Side-chain swaps in a nanobody against a cupin domain protein

The starting design is a nanobody of 124 residues, modelled against a cupin type-2 domain-containing protein. All structures and binding outcomes described here come from computation, not measurement.

Target sequence: MFGNVKNEAGLLFNKGNFKLVKKILKKDEEIAKHNHEDEEIIFTVLKGKMEMFLNETEKHVLVPGDILHFDGINFINGSALEDSEVSVTLIKK

Starting nanobody: EVQLVESGGGVVQPGRSLRLSCAASGFTFSSHGMHWVRQAPGKGLEWIGNIHSSGSTKYNPSLKSLVTISRDDSTNTLYLQMNSLRAEDTAIYYCAFAGVPIDDDDNKEYFFSWGKGTLVTVSS

Backbone model:
């Protein structure tokens, strides 16, 4: 099989050079402040609305279809403003 | 470094009110939701409620008529107002912030950072 289709929450793909996680978040659920120094991050909103902060100061309100990229050295935190679903890809530098 | 310091506990009589404070430092308080939890003697942790960075609140349904959570972002202080205290409200009260990492296979694991707690004893 040349491709894999997945739609469940959790760790969907874990390869040598990237990891992809789908997260389901309830309204007001928090993303803890953390970073991933060795990775580039692509954060995609699939459903709902997310409020995300880079280094606790640069605020982004993201809706379905929005894609946030950042260098993993930067800290990320945030919360779900609505029930939300997100895709997070972590790519080794 | 993150520090959370609860205060305002003590011995109170049943039926009285009490306001607890939580002083926060070492992080950008205004960008984080904050929680109150408590632990009664011999029992597990009980979630009281939270306040979102926007000021929106949610409460444990069994407690929501008795408690109010507020925040003052100008002083980095979280508050818990408790009314009509009962003996069963005797507990150590903690403020916390929590969340999940974006990347993990931990399936909704929460990270907690919390203080040492403040003891509330409700007795006549």
């Amino acid at each position: 099989m040349f491709g894999n289709v997945k739609n469940e929450a959790g760790l969907l793909f874990n390869k040598g050079n990237f990891k992809l996680v789908k997260k389901i978040l309830k309204k007001d659920e928090e993303i803890a402040k953390h970073n991933h120094e060795d990775e580039e991050i692509i954060f995609t909103v699939l459903k709902g609305k997310m409020e995300m902060f880079l280094n606790e100061t640069e605020k982004h309100v993201l809706v379905p279809g929005d894609i946030l990229h950042f260098d993993g050295i930067n800290f990320i935190n945030g919360s779900a403003l609505e029930d939300s679903e997100v895709s997070v890809t972590l790519i080794k530098k | 470094e993150v520090q959370l310091v609860e205060s305002g506990g003590g011995v109170v009589q049943p039926g009285r009110s009490l306001r607890l404070s939580c002083a926060a430092s070492g992080f950008t308080f205004s960008s984080h939701g904050m929680h109150w939890v408590r632990q009664a003697p011999g029992k597990g942790l009980e979630w009281i409620g939270n306040i979102h960075s926007s000021g929106s609140t949610k409460y444990n349904p069994s407690l929501k008529s008795l408690v109010t959570i507020s925040r003052d972002d100008s002083t980095n202080t979280l508050y818990l107002q408790m009314n009509s205290l009962r003996a069963e409200d005797t507990a150590i009260y903690y403020c916390a912030f929590a969340g999940v990492p974006i990347d993990d296979d931990d399936n909704k694991e929460y990270f907690f950072s919390w203080g040492k707690g403040t003891l509330v004893t409700v007795s006549s």

Residues are numbered sequentially along each chain, not by an antibody scheme. The nanobody meets the target's strands and neighbouring loops with all three of its binding loops, or CDRs. In CDR1, Thr28 and His32 hydrogen-bond to target Glu56, while Ser31 rests against target Phe53. In CDR2, His52 and Ser53 hydrogen-bond to target Ser79 and Glu51, respectively.

CDR3 makes the broadest contact. Its Val100 pairs backbone to backbone with target Glu30 and Ala32, and its Ile102 sits in a pocket lined by target Ile31, His34, His36, Ile76 and Val88. Further along the loop, Asp103 and Asp104 form salt bridges with target Lys19 and Lys23. Every swap below is in the nanobody, and each mutant is built from and compared with the best design so far.

1. P101A/I102L leaves predicted affinity about the same. Alanine keeps proline's backbone hydrogen bond to target Lys23 and its contact with target His34. Leucine occupies the same pocket as isoleucine, trading target His36 for Phe43. The pocket seems to tolerate another aliphatic side chain of the same size, but neither swap is kept.

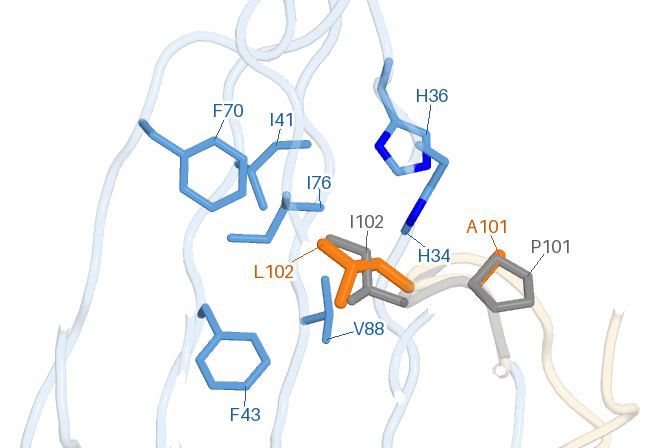
P101A/I102L near target His34, Phe43 and Val88, with old side chains in gray, new ones in orange and target residues in blue. Only one of the repeated predictions is pictured each time, with dashes for its possible hydrogen bonds; the text goes by what most predictions agree on, which may be fewer bonds.

2. With V100I, predicted affinity is essentially unchanged. The larger side chain preserves the backbone pairing with target Glu30 and Ala32, plausibly because valine and isoleucine both suit an extended backbone. Elsewhere, binder His52 gains packing against target Ser79, while binder Ser53 loses its bond to target Glu51. The starting design stays.

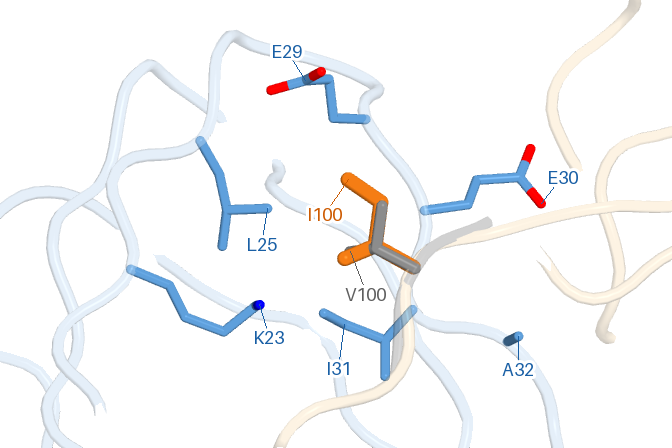
V100I beside target Glu29, Glu30, Ile31 and Ala32.

3. D103G makes no real difference to predicted affinity. Aspartate has a salt bridge to target Lys19, a hydrogen bond to His36 and packing against His36 and Leu90, whereas glycine only grazes that surface. Perhaps those interactions barely repay the cost of stripping water from a charged group. The swap is not carried forward.

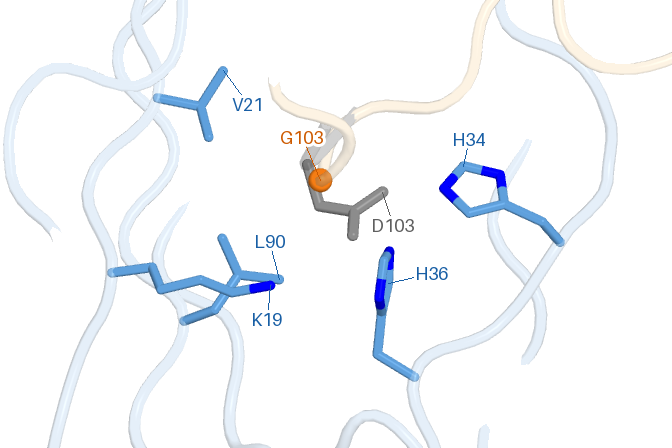
D103G with target Lys19, His36 and Leu90.

4. Predicted affinity decreases with G33R/A98D. Beforehand, binder Gly33 hydrogen-bonds through its backbone to target Glu30, which binder Ala98 also brushes. The mutant cannot be placed reliably, so its contacts are unknown. Arginine may crowd the site, or aspartate may repel the glutamate, but the pair does not separate these possibilities.

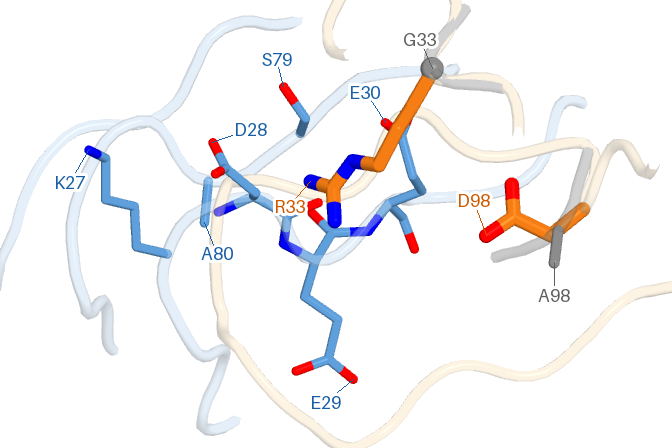
G33R/A98D laid onto the earlier design's pose, near target Asp28, Glu30 and Ser79.

5. F27K/I102H also decreases predicted affinity. Binder Phe27 has only a glancing contact with target Glu56, whereas binder Ile102 occupies the largely hydrophobic pocket. No dependable pose emerges for the mutant. A polar histidine could suit that pocket poorly, and losing the phenylalanine could disturb the fold of CDR1.

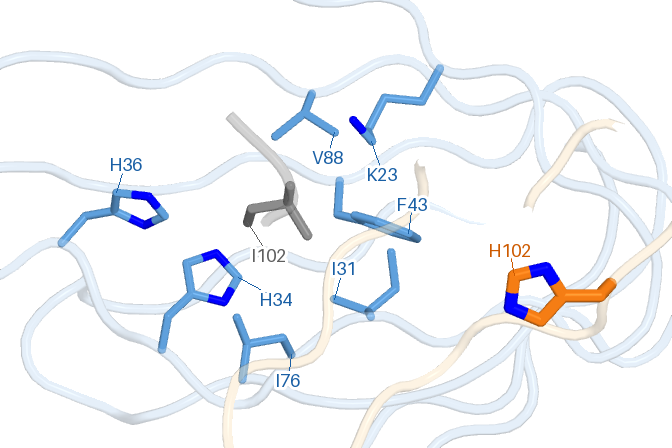
I102H overlaid on the earlier pose, among target Ile31, His34, His36 and Val88.

6. G33D on its own decreases predicted affinity. The glycine's backbone bonds to target Glu30, but with aspartate there is no trustworthy model of the complex. A likely reading is that this spot has little room for a side chain, and that a negative charge beside the glutamate adds to the difficulty. The starting design remains the best design so far.

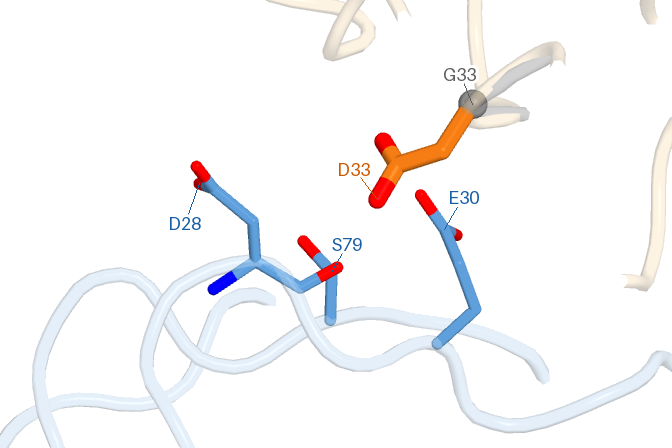
G33D placed on the earlier pose, beside target Asp28, Glu30 and Ser79.

7. For S31A/P101R, predicted affinity increases, and both swaps are carried forward. Ala31, like serine, lies against target Phe53 and bonds through its backbone to target Asn77. Arg101 keeps proline's contacts with target Lys23 and His34. The changes lie elsewhere, including a new hydrogen bond from binder Ser56 to target Asp28 and lost packing between binder Ile102 and target Ile76. The contacts offer no clear explanation, and neither swap can be credited alone.

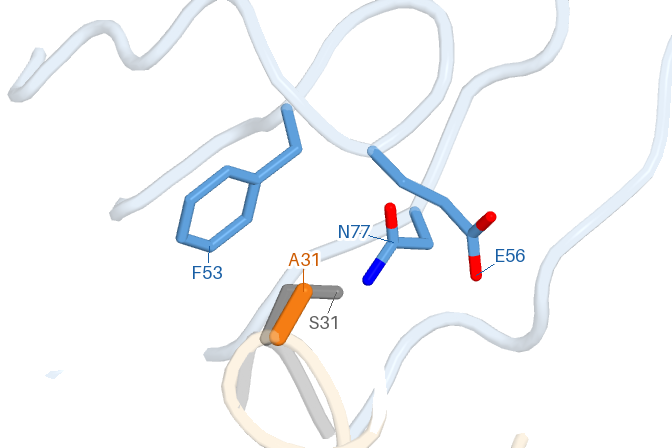
S31A with target Phe53, Glu56 and Asn77.

8. T28H/R101T decreases predicted affinity. His28 still touches target Glu56 and adds a hydrogen bond to its backbone, while Thr101 holds on to target Lys23 and His34 just as arginine does. These contacts do not account for the decline, and they show that an extra hydrogen bond is no guarantee of progress.

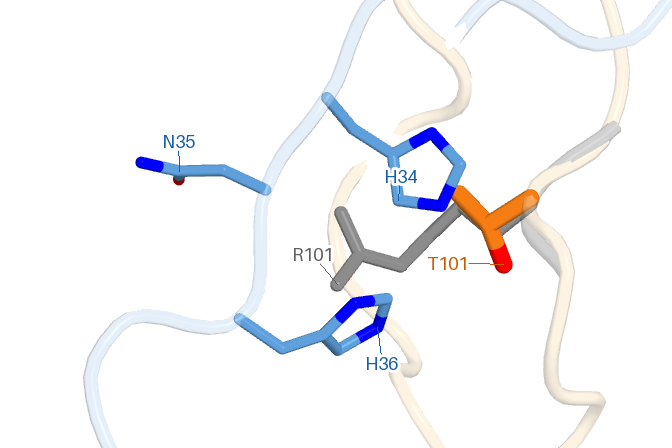
R101T next to target His34, Asn35 and His36.

9. Predicted affinity holds roughly steady with N107H/F112I. Histidine keeps asparagine's hydrogen bond to the backbone of target Ile24 but drops the one to target Lys23. Isoleucine gives up phenylalanine's packing against target Ala32. New hydrogen bonds from CDR1 to target Glu56 and Asn77 may offset the losses. Neither swap is retained.

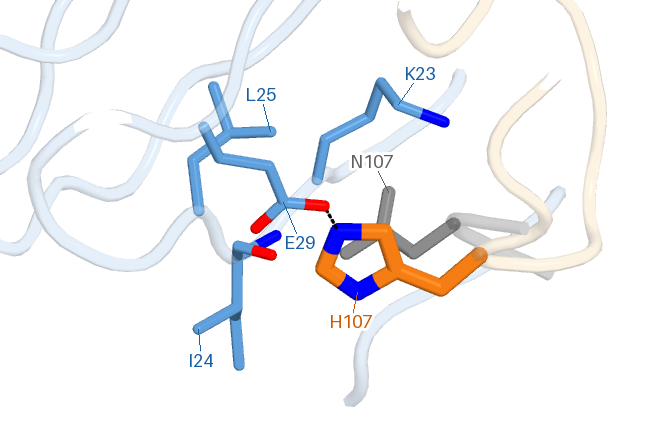
N107H near target Lys23, Ile24 and Glu29.

10. S56K/G99V decreases predicted affinity sharply. In the best design so far, Ser56 hydrogen-bonds to target Asp28, and Gly99 skims target Glu30 and Ala32. The mutant's placement is uncertain. Lysine looks compatible with a nearby aspartate, so one suspect is valine crowding the adjacent backbone pairing, though the swaps are not tested apart.

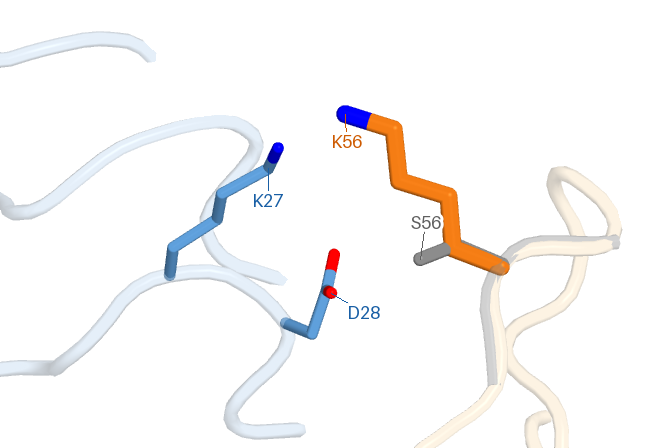
S56K superimposed on the earlier pose, with target Lys27 and Asp28.

11. A large decrease in predicted affinity follows H32Q/R101Y. Binder His32 had been lying against target Lys33, Glu56 and Asn77 and hydrogen-bonding to Glu56, while binder Arg101 met target Lys23 and His34. The mutant yields no convincing pose. Glutamine may not replace the ring's packing, or tyrosine may fit less easily than flexible arginine.

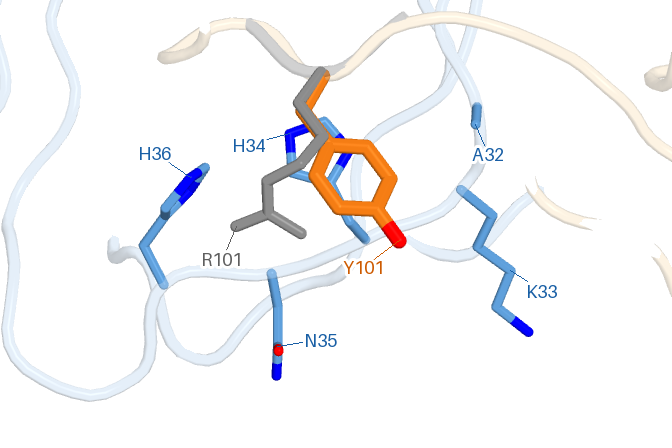
R101Y alongside target Ala32, Lys33 and His34.

12. A98G increases predicted affinity greatly and joins the best design so far. Neither alanine nor glycine makes more than light contact with target Glu30 and Ala32. However, binder His35 gains a hydrogen bond to target Glu30, and binder Thr28 gains one to target Glu56, though some packing is lost elsewhere. Removing the methyl group may make room, or free the base of CDR3, so that other residues sit better.

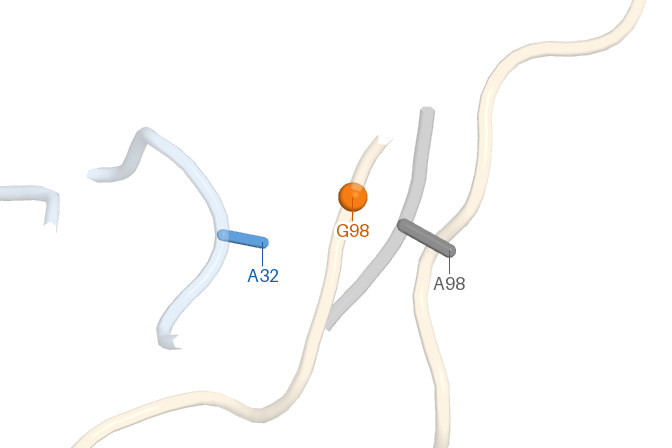
A98G beside target Ala32.

13. With R101Y/I102F, predicted affinity decreases. Tyrosine keeps arginine's contacts and adds target Ala32. Phenylalanine keeps isoleucine's and also reaches target Ile41, Phe43, Met52, Phe70 and Ile76. Touching more of the pocket may mean crowding it, although the tyrosine, already part of another unfavorable pair, could equally be responsible.

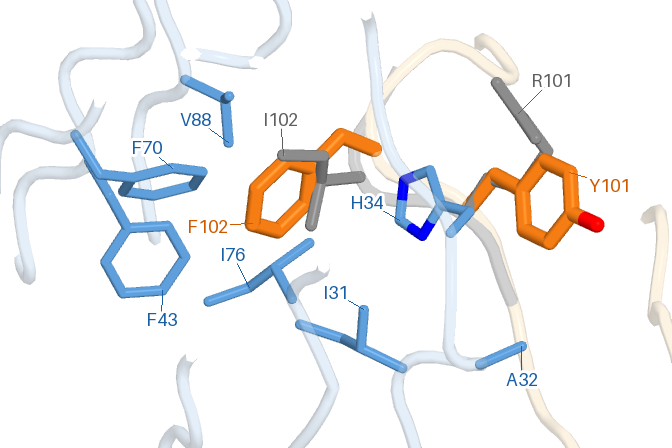
R101Y/I102F among target Ala32, His34, Phe43, Phe70 and Ile76.

14. Predicted affinity decreases steeply for S53A/G99H. Alanine lacks the hydroxyl with which binder Ser53 bonds to target Glu51, and histidine puts a ring where glycine just clears target Glu30, Ile31 and Ala32. The resulting complex is too uncertain to read. Both mutants that replace Gly99 fare badly, suggesting a tight space, but each carries a second swap.

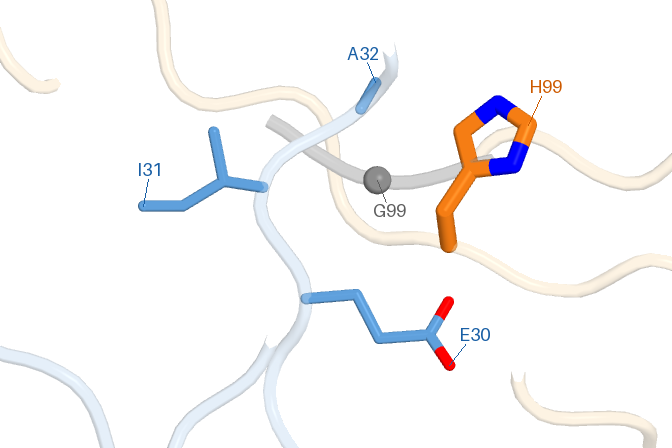
G99H with target Glu30, Ile31 and Ala32.

15. S53R decreases predicted affinity. Arginine turns serine's hydrogen bond with target Glu51 into a salt bridge and leans on target Phe53. Meanwhile, binder Ala31 loses its packing against target Phe53 and Glu56, and binder His35 loses its bond to target Glu30. The long side chain appears to win its contacts at the expense of others, so serine stays.

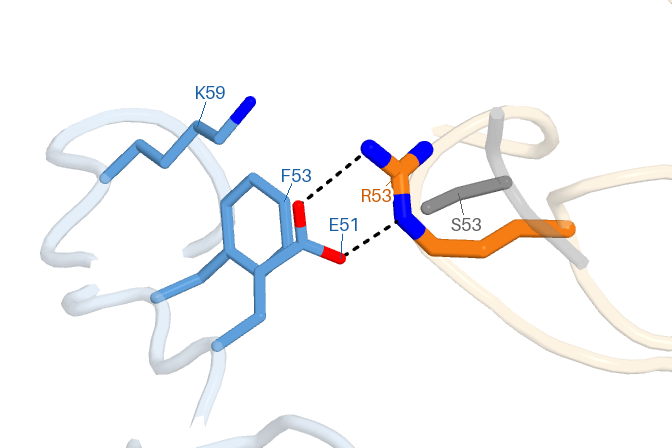
S53R near target Glu51, Phe53 and Lys59.

16. D103S/Y110K increases predicted affinity, and both swaps are kept. Serine preserves aspartate's contacts with target His36 and Leu90 and bonds through its backbone to target Lys19, whose salt bridge passes to binder Asp105. Lys110 forms a salt bridge with target Glu29, which tyrosine hardly reached. Better charge matching is a plausible cause, though each swap's share is unknown.

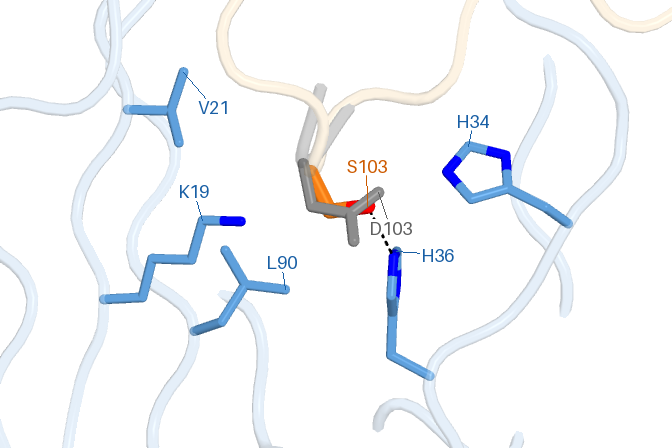
D103S beside target Lys19, His36 and Leu90.

17. A31Y/D104W brings a large decrease in predicted affinity. Tyr31 retains alanine's contacts with target Phe53, Glu56 and Asn77, and Trp104 retains the backbone bond to target Lys23. Elsewhere CDR2 gains contacts, but the hydrogen bonds from binder His32 to target Asn77 and from binder Ser103 to target Lys19 disappear. The bulky rings may shift the fit without finding new partners themselves.

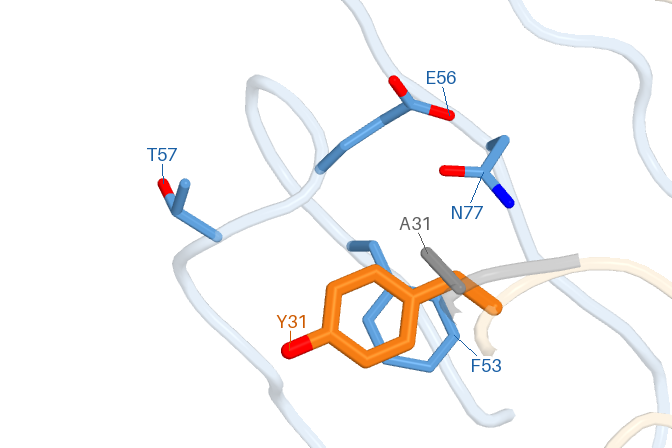
A31Y against target Phe53, Glu56 and Asn77.

18. With G33L/D106W, predicted affinity decreases markedly. Leucine presses against target Glu30, which glycine only brushes, and tryptophan loses aspartate's backbone bond to target Lys23. The hydrogen bonds of CDR2 rearrange, and binder Asp105 loses its salt bridge to target Lys19. Crowding at position 33 would fit the arginine and aspartate results too, though the tryptophan may contribute.

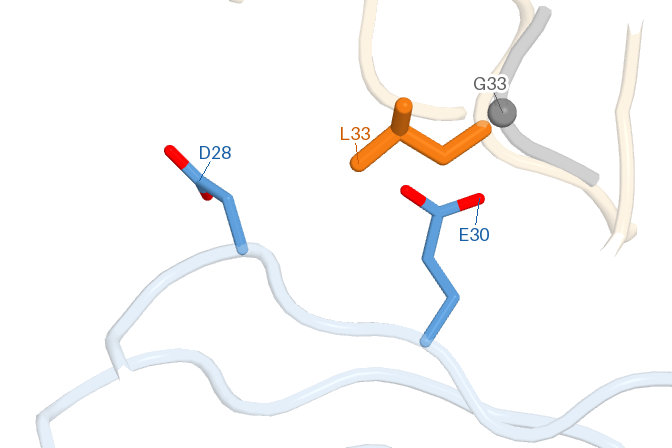
G33L next to target Asp28 and Glu30.

19. Predicted affinity increases with V100I/F111Y, and both swaps are carried forward. Isoleucine keeps valine's backbone pairing and its contact with target Ile31, and adds packing against target Glu29. Tyr111, like phenylalanine, scarcely meets target Ala32. Since V100I alone is neutral in the starting design, the gain may depend on the tyrosine or on the swaps adopted in between.

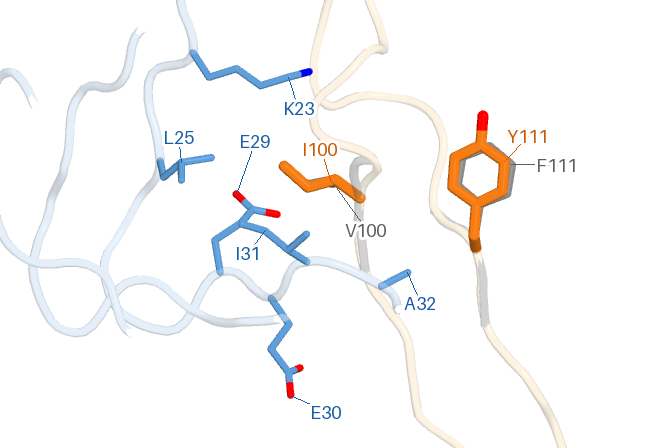
V100I/F111Y with target Glu29, Glu30, Ile31 and Ala32.

The best design overall carries S31A/A98G/V100I/P101R/D103S/Y110K/F111Y. Its predicted affinity is far higher than that of the starting design, and its interface is modelled with confidence.

Final nanobody: EVQLVESGGGVVQPGRSLRLSCAASGFTFSAHGMHWVRQAPGKGLEWIGNIHSSGSTKYNPSLKSLVTISRDDSTNTLYLQMNSLRAEDTAIYYCAFGGIRISDDDNKEKYFSWGKGTLVTVSS

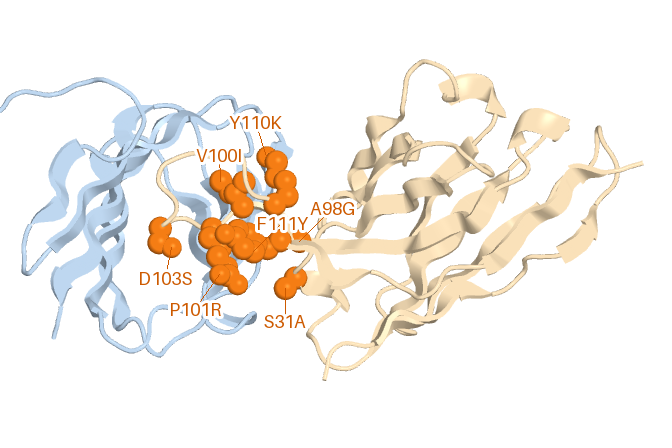
The whole final complex, with the target in pale blue, the binder in pale orange and the side chains that differ from the start as orange spheres.

For this target, the predictions favor a CDR3 that lies close enough to bind through its backbone. Binder position 100, as valine or isoleucine, pairs with target Glu30 and Ala32, and the following stretch bonds to target Lys19, Lys23 and His34. A medium-sized aliphatic residue at binder position 102 suits the pocket around target Ile31, Phe43 and Val88. Around this core, binder Asp105 and Lys110 complement target Lys19 and Glu29, and serine suffices at binder position 103. Binder Arg101 and Tyr111 belong to the favored combination, although, like Ala31, Ser103 and Lys110, they arrive only in paired swaps.

Elsewhere the predictions favor small side chains and well-placed polar groups. On the binder, that means glycine at 33 and 98, probably glycine at 99 and alanine at 31, and serine at 53 facing target Glu51. Binder Thr28 and His32 hold target Glu56, and binder His35 meets target Glu30. The models argue against bulk or negative charge near that glutamate and against arginine at binder position 53. Less certainly, they disfavor aromatic rings at binder positions 31, 101, 102, 104 and 106. Above all, they favor side chains that leave room for the rest of the interface over larger ones that merely add contacts of their own.